Fitting a nanobody to an aspartate aminotransferase family protein

A surface that mixes charged and oily side chains poses a chemical problem: a binder must cover the oily ones without stranding the charged ones away from water. The site here is such a surface, largely helical, on an aspartate aminotransferase family protein from Actinomycetota. All structures and binding effects below are computed, and none has been tested at the bench.

The target, possibly one domain of the protein: MEQTLAVAAGAEEAIGRLDYVEMVRPRQLSVVTFRRIGWTPQEYQEWSESLLRAHFAFVTPTRHGEETVARFAIVNPRTTREDIVAILETMA

The starting nanobody: QVQLQESGGGLVQPGGSLRLSCAASGSILDFLDEGWYRQVPGKERELVATIFRRGAALFADSARGRFTISRGNAKNTVYLQMNNLKPEDTAVYYCWSWTRSNRTPDTWGQGTQVTVSS

This is the structural model for those sequences.
């Protein structure tokens, strides 16, 4: 059984390797908060809705202070590392 | 109202390639997300690939690395290039698109059969 904490740790590692995203704060259990560098709130909203329309993932932008940021809440045990990588690639 | 027509399916040997096409007509396609689902008889439709309005693509695990998706908006067409096909890829493939303006998401084509067998 794949552990949601292991997937979240992998997400943090993947974000650390990419130059267009960065962690907003250290990972908190299965919650990964990060930003796509240079995105506006509208860009986050369009991206989130596209993932939902494809029935791929439910990723809701959230607020960190006055900034809109992205959040993975990896609570579904079916979520894989490959899913996370695929999502991050749509943000490039 | 968008109308979708799939083509390009057929019978192919394992390891072979097919290119599926989805032609859209009717509505303006600006801001559409578009993609492909497939269905094996007796199972639910599953995502294969989608291409977002700005060109980024998303693939299911089963398709990643073997399939590519591209758009010819000037031609109102979306392509799914399928390489290294396996018997497990046998299914009816449906193209899908929607527009944000009407909030009515599901426009589906009639489907095209892909069969991968010796």
């Amino acid at each position: 059984m794949e552990q949601t904490l292991a997937v979240a740790a992998g997400a943090e590692e993947a974000i650390g390797r990419l130059d267009y995203v960065e962690m907003v704060r250290p990972r908190q259990l299965s919650v990964v908060t990060f930003r796509r560098i240079g995105w506006t709130p509208q860009e986050y909203q369009e991206w989130s809705e596209s993932l939902l329309r494809a029935h791929f993932a439910f990723v809701t932008p959230t607020r960190h202070g006055e900034e809109t940021v992205a959040r993975f809440a990896i609570v579904n045990p079916r979520t894989t590392r490959e899913d996370i990588v695929a999502i991050l690639e749509t943000m490039a | 109202q968008v109308q979708l027509q799939e083509s390009g399916g057929g019978l192919v040997q394992p390891g072979g390639s097919l290119r599926l096409s989805c032609a859209a007509s009717g509505s303006i396609l600006d801001f559409l997300d578009e993609g492909w689902y497939r269905q094996v008889p007796g199972k639910e439709r599953e995502l294969v690939a989608t291409i977002f309005r700005r060109g980024a693509a998303l693939f299911a695990d089963s398709a990643r690395g073997r399939f590519t998706i591209s758009r010819g908006n000037a031609k109102n067409t979306v392509y799914l290039q399928m390489n290294n096909l396996k018997p497990e890829d046998t299914a009816v493939y449906y193209c899908w698109s929607w527009t944000r303006s009407n909030r009515t998401p599901d426009t589906w084509g009639q489907g095209t059969q892909v069969t991968v067998s010796s």

Numbering is sequential along each chain, with no antibody scheme. Target residues are labelled as such, and all others are the nanobody's. Each step edits the template, the best design so far. The first template is the starting nanobody, for which modeling finds no reliable binding position.

Problem: Step 1 puts valine in place of Arg54 and glycine in place of Ala56, both in the CDR2 loop and without dependable contacts. What do smaller side chains do?

Solution: Predicted affinity increases, and the pair enters the template. Val54 rests against target Trp39, Glu43 and Glu46, while Gly56 forms a backbone hydrogen bond with target Thr90. A compact nonpolar group and a flexible backbone may together help the loop settle.

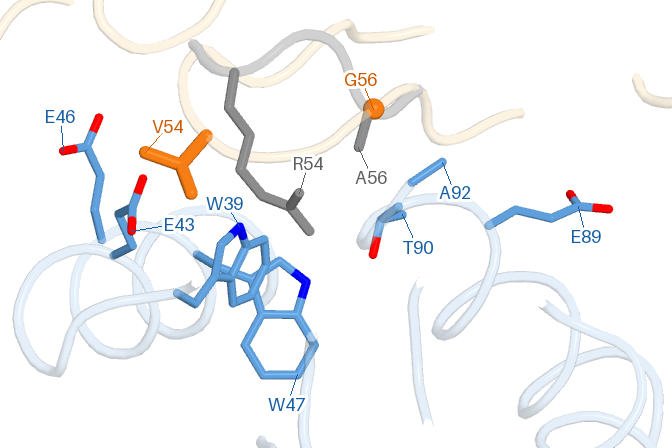
Valine in place of Arg54 and glycine in place of Ala56 near target Trp39, Glu43 and Thr90, with the old binder overlaid on the new pose (old side chains gray, new orange, target blue). These views use one predicted model apiece and draw its polar contacts as dashes; a bond that most other predictions lack is treated as absent in the text.

Problem: Step 2 tries proline in place of Arg53, isoleucine in place of Val54 and, in CDR3, tyrosine in place of Arg100. Both arginines form salt bridges with target Glu46, Arg100 also with target Glu49, and Val54 meets target Trp39. How do neutral replacements fare?

Solution: The calculation strongly disfavors them and yields no reliable pose. Removing two positive charges from an acidic patch is a plausible cause, though proline also constrains the loop.

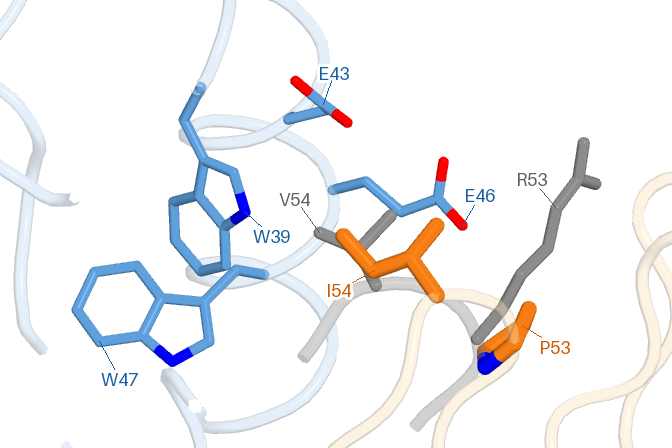
Proline in place of Arg53 and isoleucine in place of Val54, overlaid on the template's pose near target Trp39 and Glu46.

Problem: Step 3 has glutamate in place of Val54, beside target Glu43 and Glu46, and phenylalanine in place of Leu58, which lies against target Phe56 and Thr90. What follows?

Solution: The variant is predicted to bind worse, and its placement is uncertain. Glu54 would bring negative charge close to two target carboxylates, so repulsion may contribute.

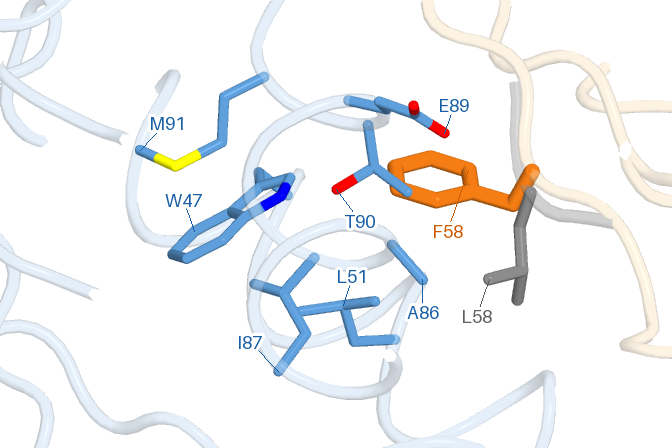
Phenylalanine in place of Leu58, overlaid on the template's pose near target Leu51 and Thr90.

Problem: In CDR1, Asp33 hydrogen-bonds to target Ser50 and pairs with target Arg53, while Phe52 in CDR2 covers target Ser50, Leu51 and Thr90. What about step 4, with glutamate in place of Asp33 and methionine in place of Phe52?

Solution: Predicted affinity decreases sharply, and no pose is trustworthy. Both edits keep the broad chemistry, so shape may matter: glutamate reaches farther, and methionine lacks a flat ring.

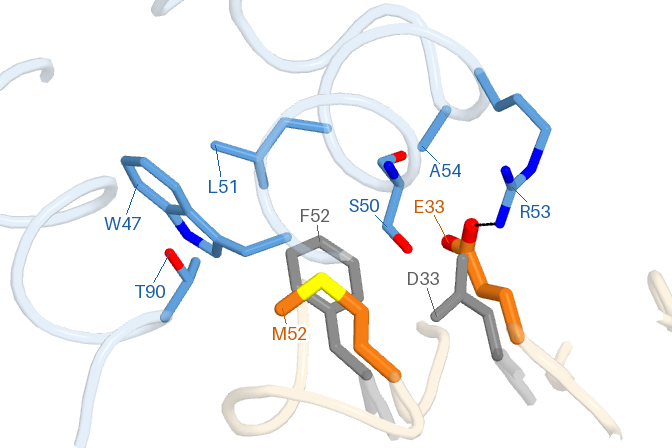
Glutamate in place of Asp33 and methionine in place of Phe52, near target Ser50, Leu51 and Arg53.

Problem: Step 5 uses tryptophan in place of Asp33 and lysine in place of Arg100, the partners of target Arg53 and of target Glu46 and Glu49, respectively. What is the effect?

Solution: This design is predicted to bind far worse, with no settled position. Tryptophan may be too bulky here, and lysine may not reproduce arginine's broad, forked hydrogen bonding.

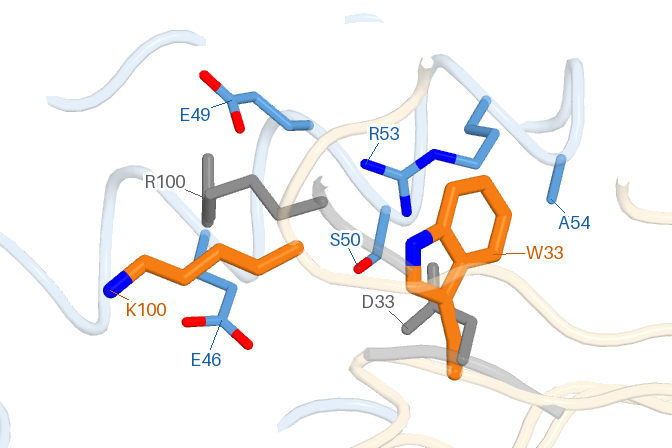
Tryptophan in place of Asp33 and lysine in place of Arg100, overlaid on the template's pose near target Glu46, Glu49 and Arg53.

Problem: Step 6 puts glycine in place of Asp33, next to target Ser50 and Arg53, and serine in place of Gly55, which grazes target Trp39, Thr90 and Ala92. How does the loop chemistry respond?

Solution: The pair is heavily disfavored by the calculation, and the pose becomes unreliable. Gly33 has no side chain to offer, and serine may resist a backbone bend that glycine allows.

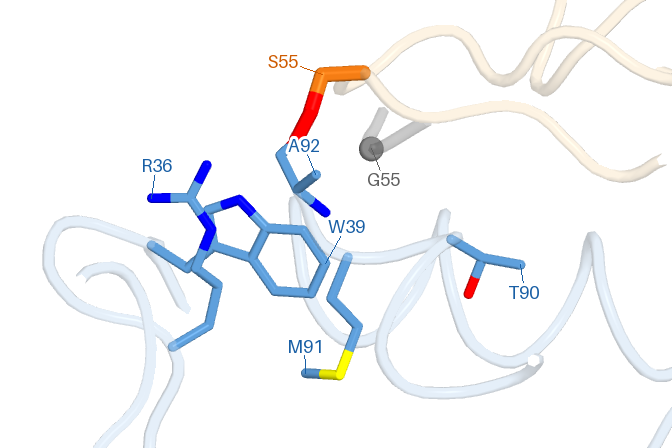
Serine in place of Gly55, near target Trp39, Thr90 and Ala92.

Problem: Step 7 combines arginine in place of Val54, which touches target Trp39, Glu43 and Glu46, with tyrosine in place of Arg100, which bridges target Glu46 and Glu49. Can the positive charge move?

Solution: Predicted affinity falls steeply, leaving no dependable pose. Arg54 apparently cannot make up for the lost Arg100 salt bridges and valine packing.

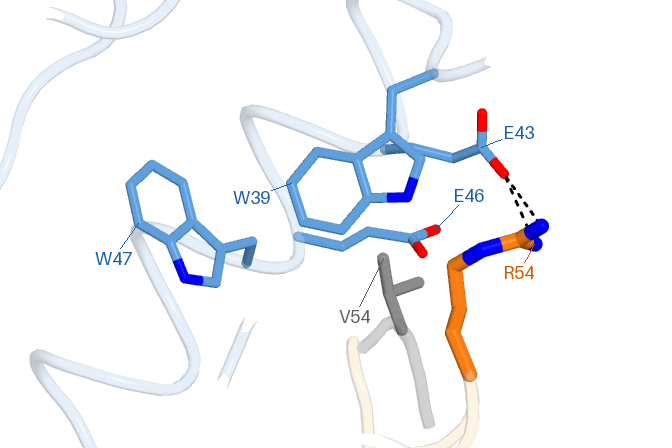
Arginine in place of Val54, near target Trp39, Glu43 and Glu46.

Problem: Leu32 only brushes target Glu46, and Leu58 sits on target Phe56 and Thr90. What happens in step 8, with lysine in place of Leu32 and phenylalanine in place of Leu58?

Solution: The calculation disfavors the variant. Lys32 lies against target Glu46 without a salt bridge, Phe58 keeps leucine's partners, and Trp98 aside, one ring contact with target Arg53 disappears, that of Trp96. The rigid Phe58 may fit less comfortably, but the contacts give no clear explanation.

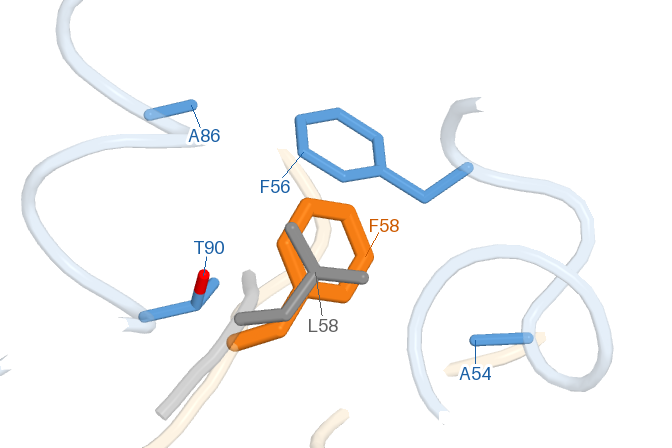
Phenylalanine in place of Leu58, near target Phe56 and Thr90.

Problem: Step 9 brings proline in place of Leu58, on target Phe56 and Thr90, and lysine in place of Arg100, between target Glu46 and Glu49. Are these interchangeable?

Solution: Predicted affinity decreases. Pro58 keeps both partners and Phe52 gains target Ala54, but Lys100 only skims target Gln42 and Glu46. The missing salt bridges are the likeliest cost.

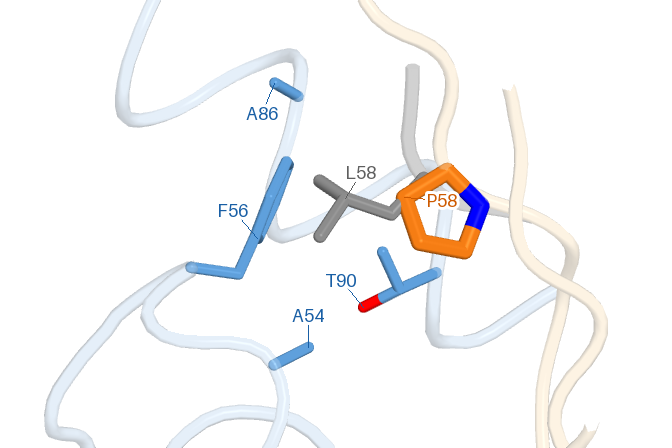
Proline in place of Leu58, near target Phe56 and Thr90.

Problem: Step 10 has valine in place of Phe52, which covers target Ser50, Leu51 and Thr90, and threonine in place of Arg53, which pairs with target Glu46. How do short, branched residues do?

Solution: They are predicted to bind much worse, with no credible pose. Valine probably covers too little surface, and threonine cannot form a salt bridge.

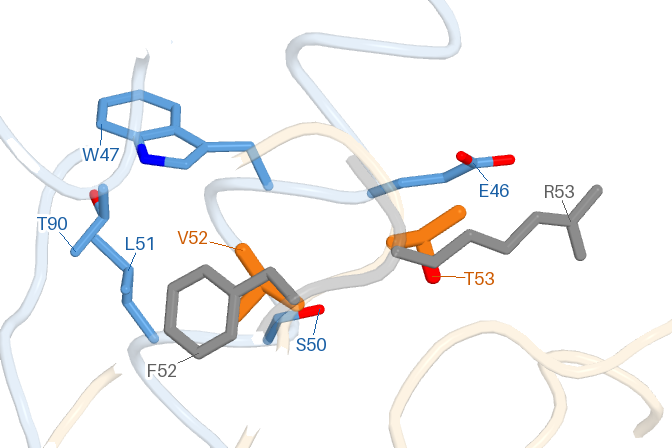
Valine in place of Phe52 and threonine in place of Arg53, near target Glu46, Ser50 and Leu51.

Problem: Step 11 tries histidine in place of Phe52 and asparagine in place of Gly56. The first packs against target Ser50, Leu51 and Thr90, and the second bonds to the target Thr90 backbone. What does added polarity do?

Solution: The calculation strongly disfavors it and cannot place the binder reliably. Histidine may be too polar for target Leu51, and asparagine may crowd the close backbone approach.

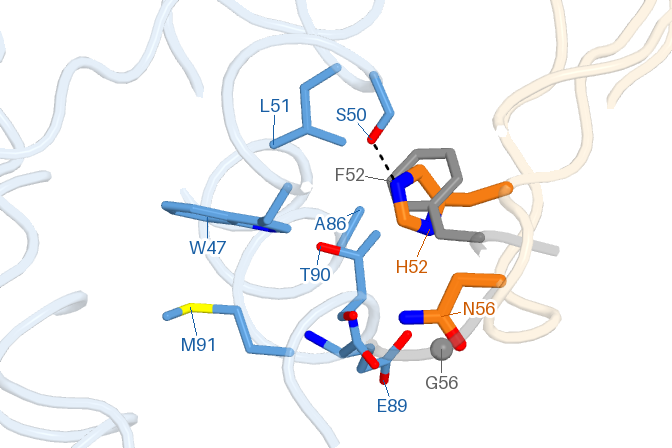
Histidine in place of Phe52 and asparagine in place of Gly56, near target Leu51, Glu89 and Thr90.

Problem: Step 12 puts arginine in place of Val54, threonine in place of Ala57 and arginine in place of Trp98. Val54 meets target Trp39, Glu43 and Glu46, Ala57 grazes target Glu89 and Thr90, and Trp98 in CDR3 leans on target Arg53. What is the net effect?

Solution: Predicted affinity is about unchanged, and the template stays. In a shifted pose, Arg54 touches target Trp39, pairs with target Glu43 and bonds to the target Gly38 backbone. Thr57 makes a backbone bond with target Glu89, and Arg98 hydrogen-bonds to target Ser50 and the target Glu46 backbone. However, the new arginines approach like charges, target Arg36 and Arg53, while Asp33 loses its salt bridge and Phe52 leaves target Leu51. Gains and losses seem to cancel.

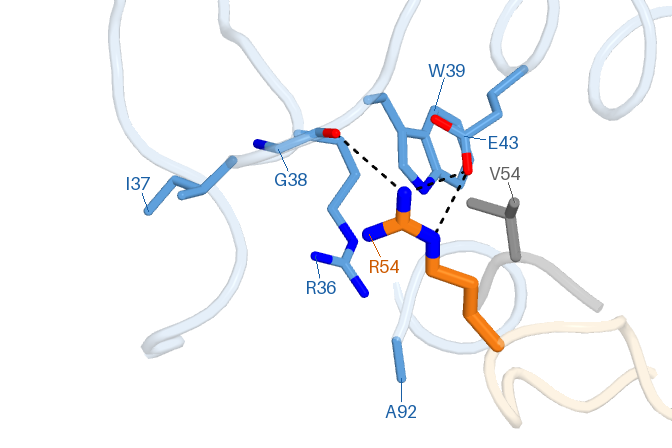
Arginine in place of Val54 near target Arg36, Trp39 and Glu43, with the old binder overlaid on the new pose.

Problem: Step 13 uses tryptophan in place of Val54, methionine in place of Leu58 and arginine in place of Trp98. The old residues touch target Trp39, Glu43 and Glu46; target Phe56 and Thr90; and target Arg53, respectively. How does this combination fare?

Solution: Predicted affinity increases greatly, and all three edits join the template. Trp54 packs against target Trp39, Glu46 and Trp47 and hydrogen-bonds to the target Thr90 backbone. Met58 adds target Leu51 and Ala54 to leucine's partners, and Arg98 rests on target Arg53 despite their like charges. Elsewhere, the nanobody's Arg53 gains a salt bridge with target Glu43 and Ala57 a backbone bond with target Glu89, while Asp33 and Gly56 lose hydrogen bonds. Fuller nonpolar packing is the likely benefit, though no edit can be credited alone.

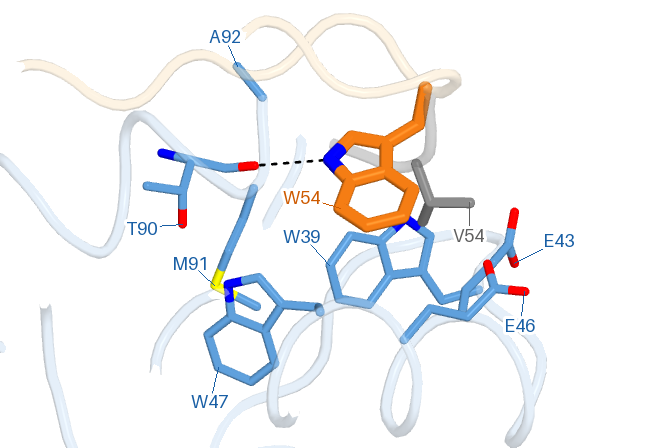
Tryptophan in place of Val54 near target Trp39, Trp47 and Thr90, with the old binder overlaid on the new pose.

Problem: Trp54 now meets both target tryptophans, while Arg103 in CDR3 has no lasting contact. What comes of step 14, with threonine in place of Trp54 and tryptophan in place of Arg103?

Solution: The design is predicted to bind far worse. Thr54 merely brushes target Arg36, Trp39 and Ala92, and Trp103 finds no steady partner. That points to the lost ring at 54 as the probable cause.

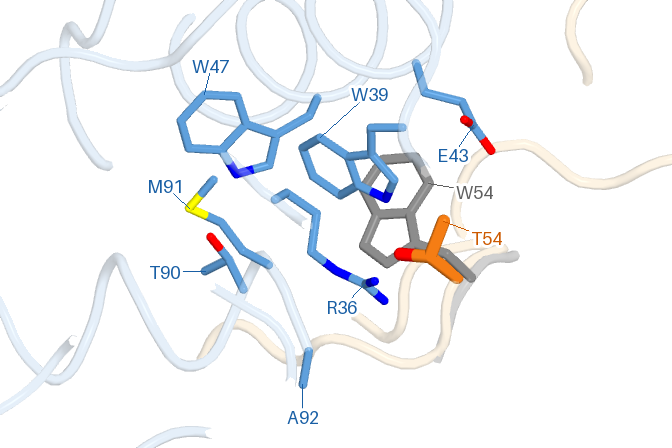
Threonine in place of Trp54, near target Arg36, Trp39 and Trp47.

Problem: Step 15 has glutamine in place of Trp54, asparagine in place of Gly56 and histidine in place of Arg100. Trp54 lies on target Trp39 and Trp47, Gly56 skims target Glu89, Thr90 and Ala92, and Arg100 pairs with target Glu46. Can polar substitutes serve?

Solution: They are strongly disfavored by the calculation, with no reliable pose. Aromatic packing and a salt bridge are probably lost together, since glutamine has no ring and histidine is mostly neutral.

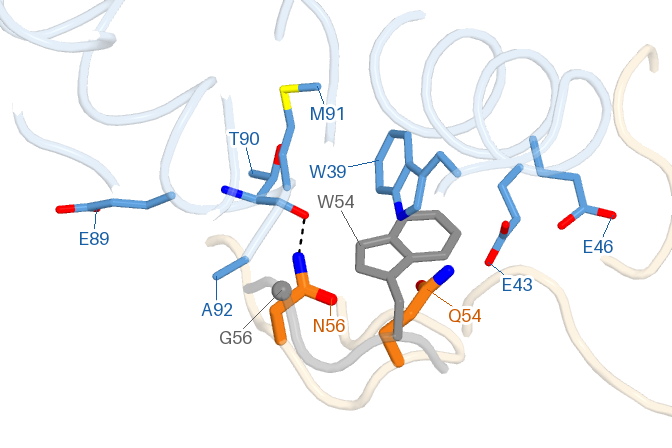
Glutamine in place of Trp54 and asparagine in place of Gly56, near target Trp39, Glu89 and Thr90.

Problem: Gly55 lightly touches target Ala92, and Phe59 lightly touches target Phe56. What does step 16 do, with serine in place of Gly55 and glycine in place of Phe59?

Solution: Predicted affinity drops sharply, and the placement is uncertain. Such faint contacts do not explain this, but both residues may support the shape of CDR2.

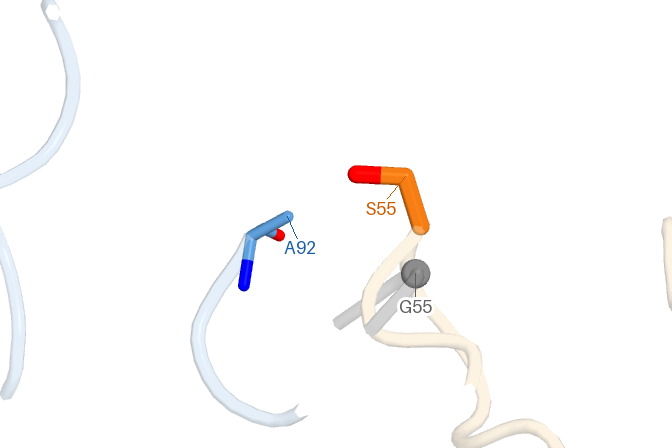
Serine in place of Gly55, overlaid on the template's pose near target Ala92.

Problem: Step 17 puts lysine in place of Arg100, the partner of target Glu46, and tyrosine in place of Arg103, which has no steady partner. Which way does the balance tip?

Solution: The variant is predicted to bind worse. Tyr103 hydrogen-bonds to target Glu49 and packs against it and target Arg53, but Lys100 holds no contact and Leu32 leaves target Glu46. As in step 9, lysine seems unable to stand in for arginine.

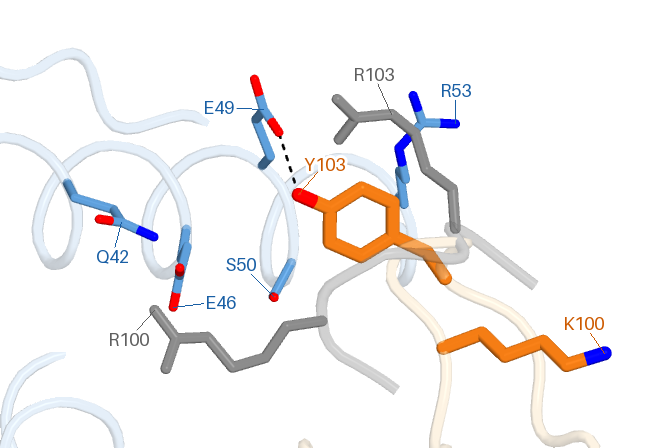
Lysine in place of Arg100 and tyrosine in place of Arg103, near target Glu46, Glu49 and Arg53.

Problem: Step 18 tries methionine in place of Asp33, which by now only grazes target Ser50, and threonine in place of Ala57, whose backbone bonds to target Glu89 and Thr90. What changes?

Solution: The calculation favors the pair, and both enter the template. Met33 packs against target Ser50, while Thr57 keeps both backbone bonds. Trading an underused charge for a flexible nonpolar chain may help, though threonine could also steady the extended backbone.

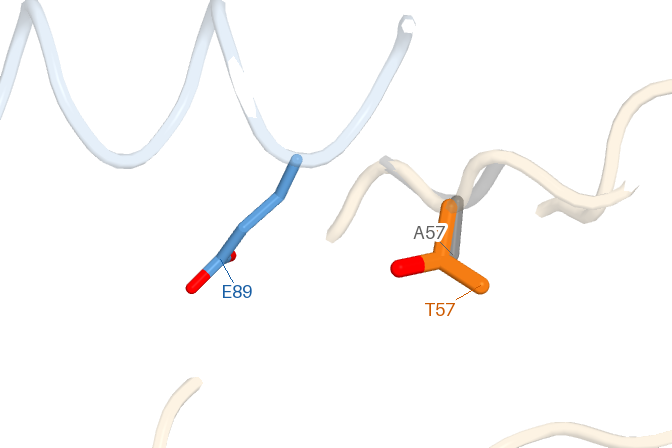
Threonine in place of Ala57, near target Glu89.

Problem: Step 19 has arginine in place of Trp54, which meets target Trp39, Trp47 and Thr90, and isoleucine in place of Asp106, a CDR3 residue without steady contact. What results?

Solution: Predicted affinity decreases greatly, and no pose is dependable. Arginine could roughly match valine in the setting of step 12, but probably cannot replace tryptophan's packing. Ile106 may also disturb its own loop.

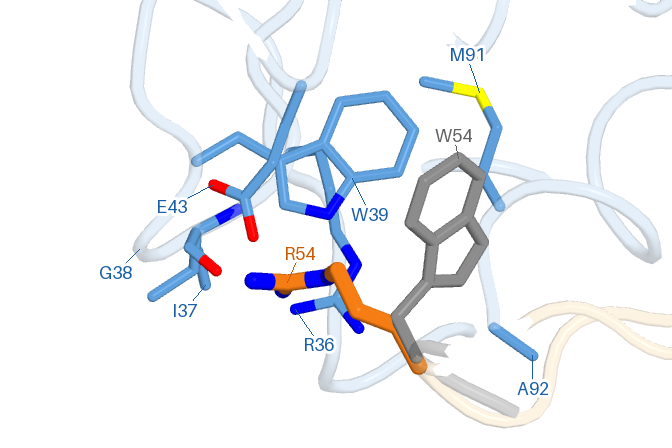
Arginine in place of Trp54, overlaid on the template's pose near target Arg36, Trp39 and Glu43.

The best design is the template from step 18, carrying Met33, Trp54, Gly56, Thr57, Met58 and Arg98. It is predicted to bind far better than the start, with a confidently modeled interface.

Its sequence: QVQLQESGGGLVQPGGSLRLSCAASGSILDFLMEGWYRQVPGKERELVATIFRWGGTMFADSARGRFTISRGNAKNTVYLQMNNLKPEDTAVYYCWSRTRSNRTPDTWGQGTQVTVSS

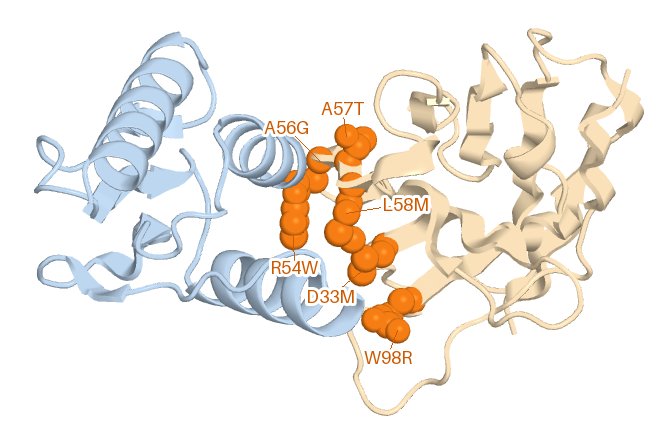
The final complex, with the target pale blue, the binder pale orange and side chains that differ from the start as orange spheres.

The predictions favor an interface carried mainly by CDR2, though edits always came in groups, so individual roles are inferred. They favor tryptophan at 54 against target Trp39 and Trp47, phenylalanine at 52 over target Ser50 and Leu51, and flexible methionines at 58, by target Ala54, Phe56 and Thr90, and at 33, by target Ser50. Glycines at 55 and 56 appear to suit a close approach, with the backbone of 56 and 57 bonding to target Ala92, Glu89 and Thr90.

Around this core, the predictions favor arginines facing acids: Arg53 with target Glu43 and Glu46, and Arg100 with target Glu46. Framework Arg64 also pairs with target Glu89, though it was never varied, and Arg98 is tolerated beside target Arg53 without proof that it helps. They argue against small polar or acidic residues at 54, giving up phenylalanine at 52 or 59, adding side chains at 55 or 56, and replacing Arg53 or Arg100, even with lysine at the latter.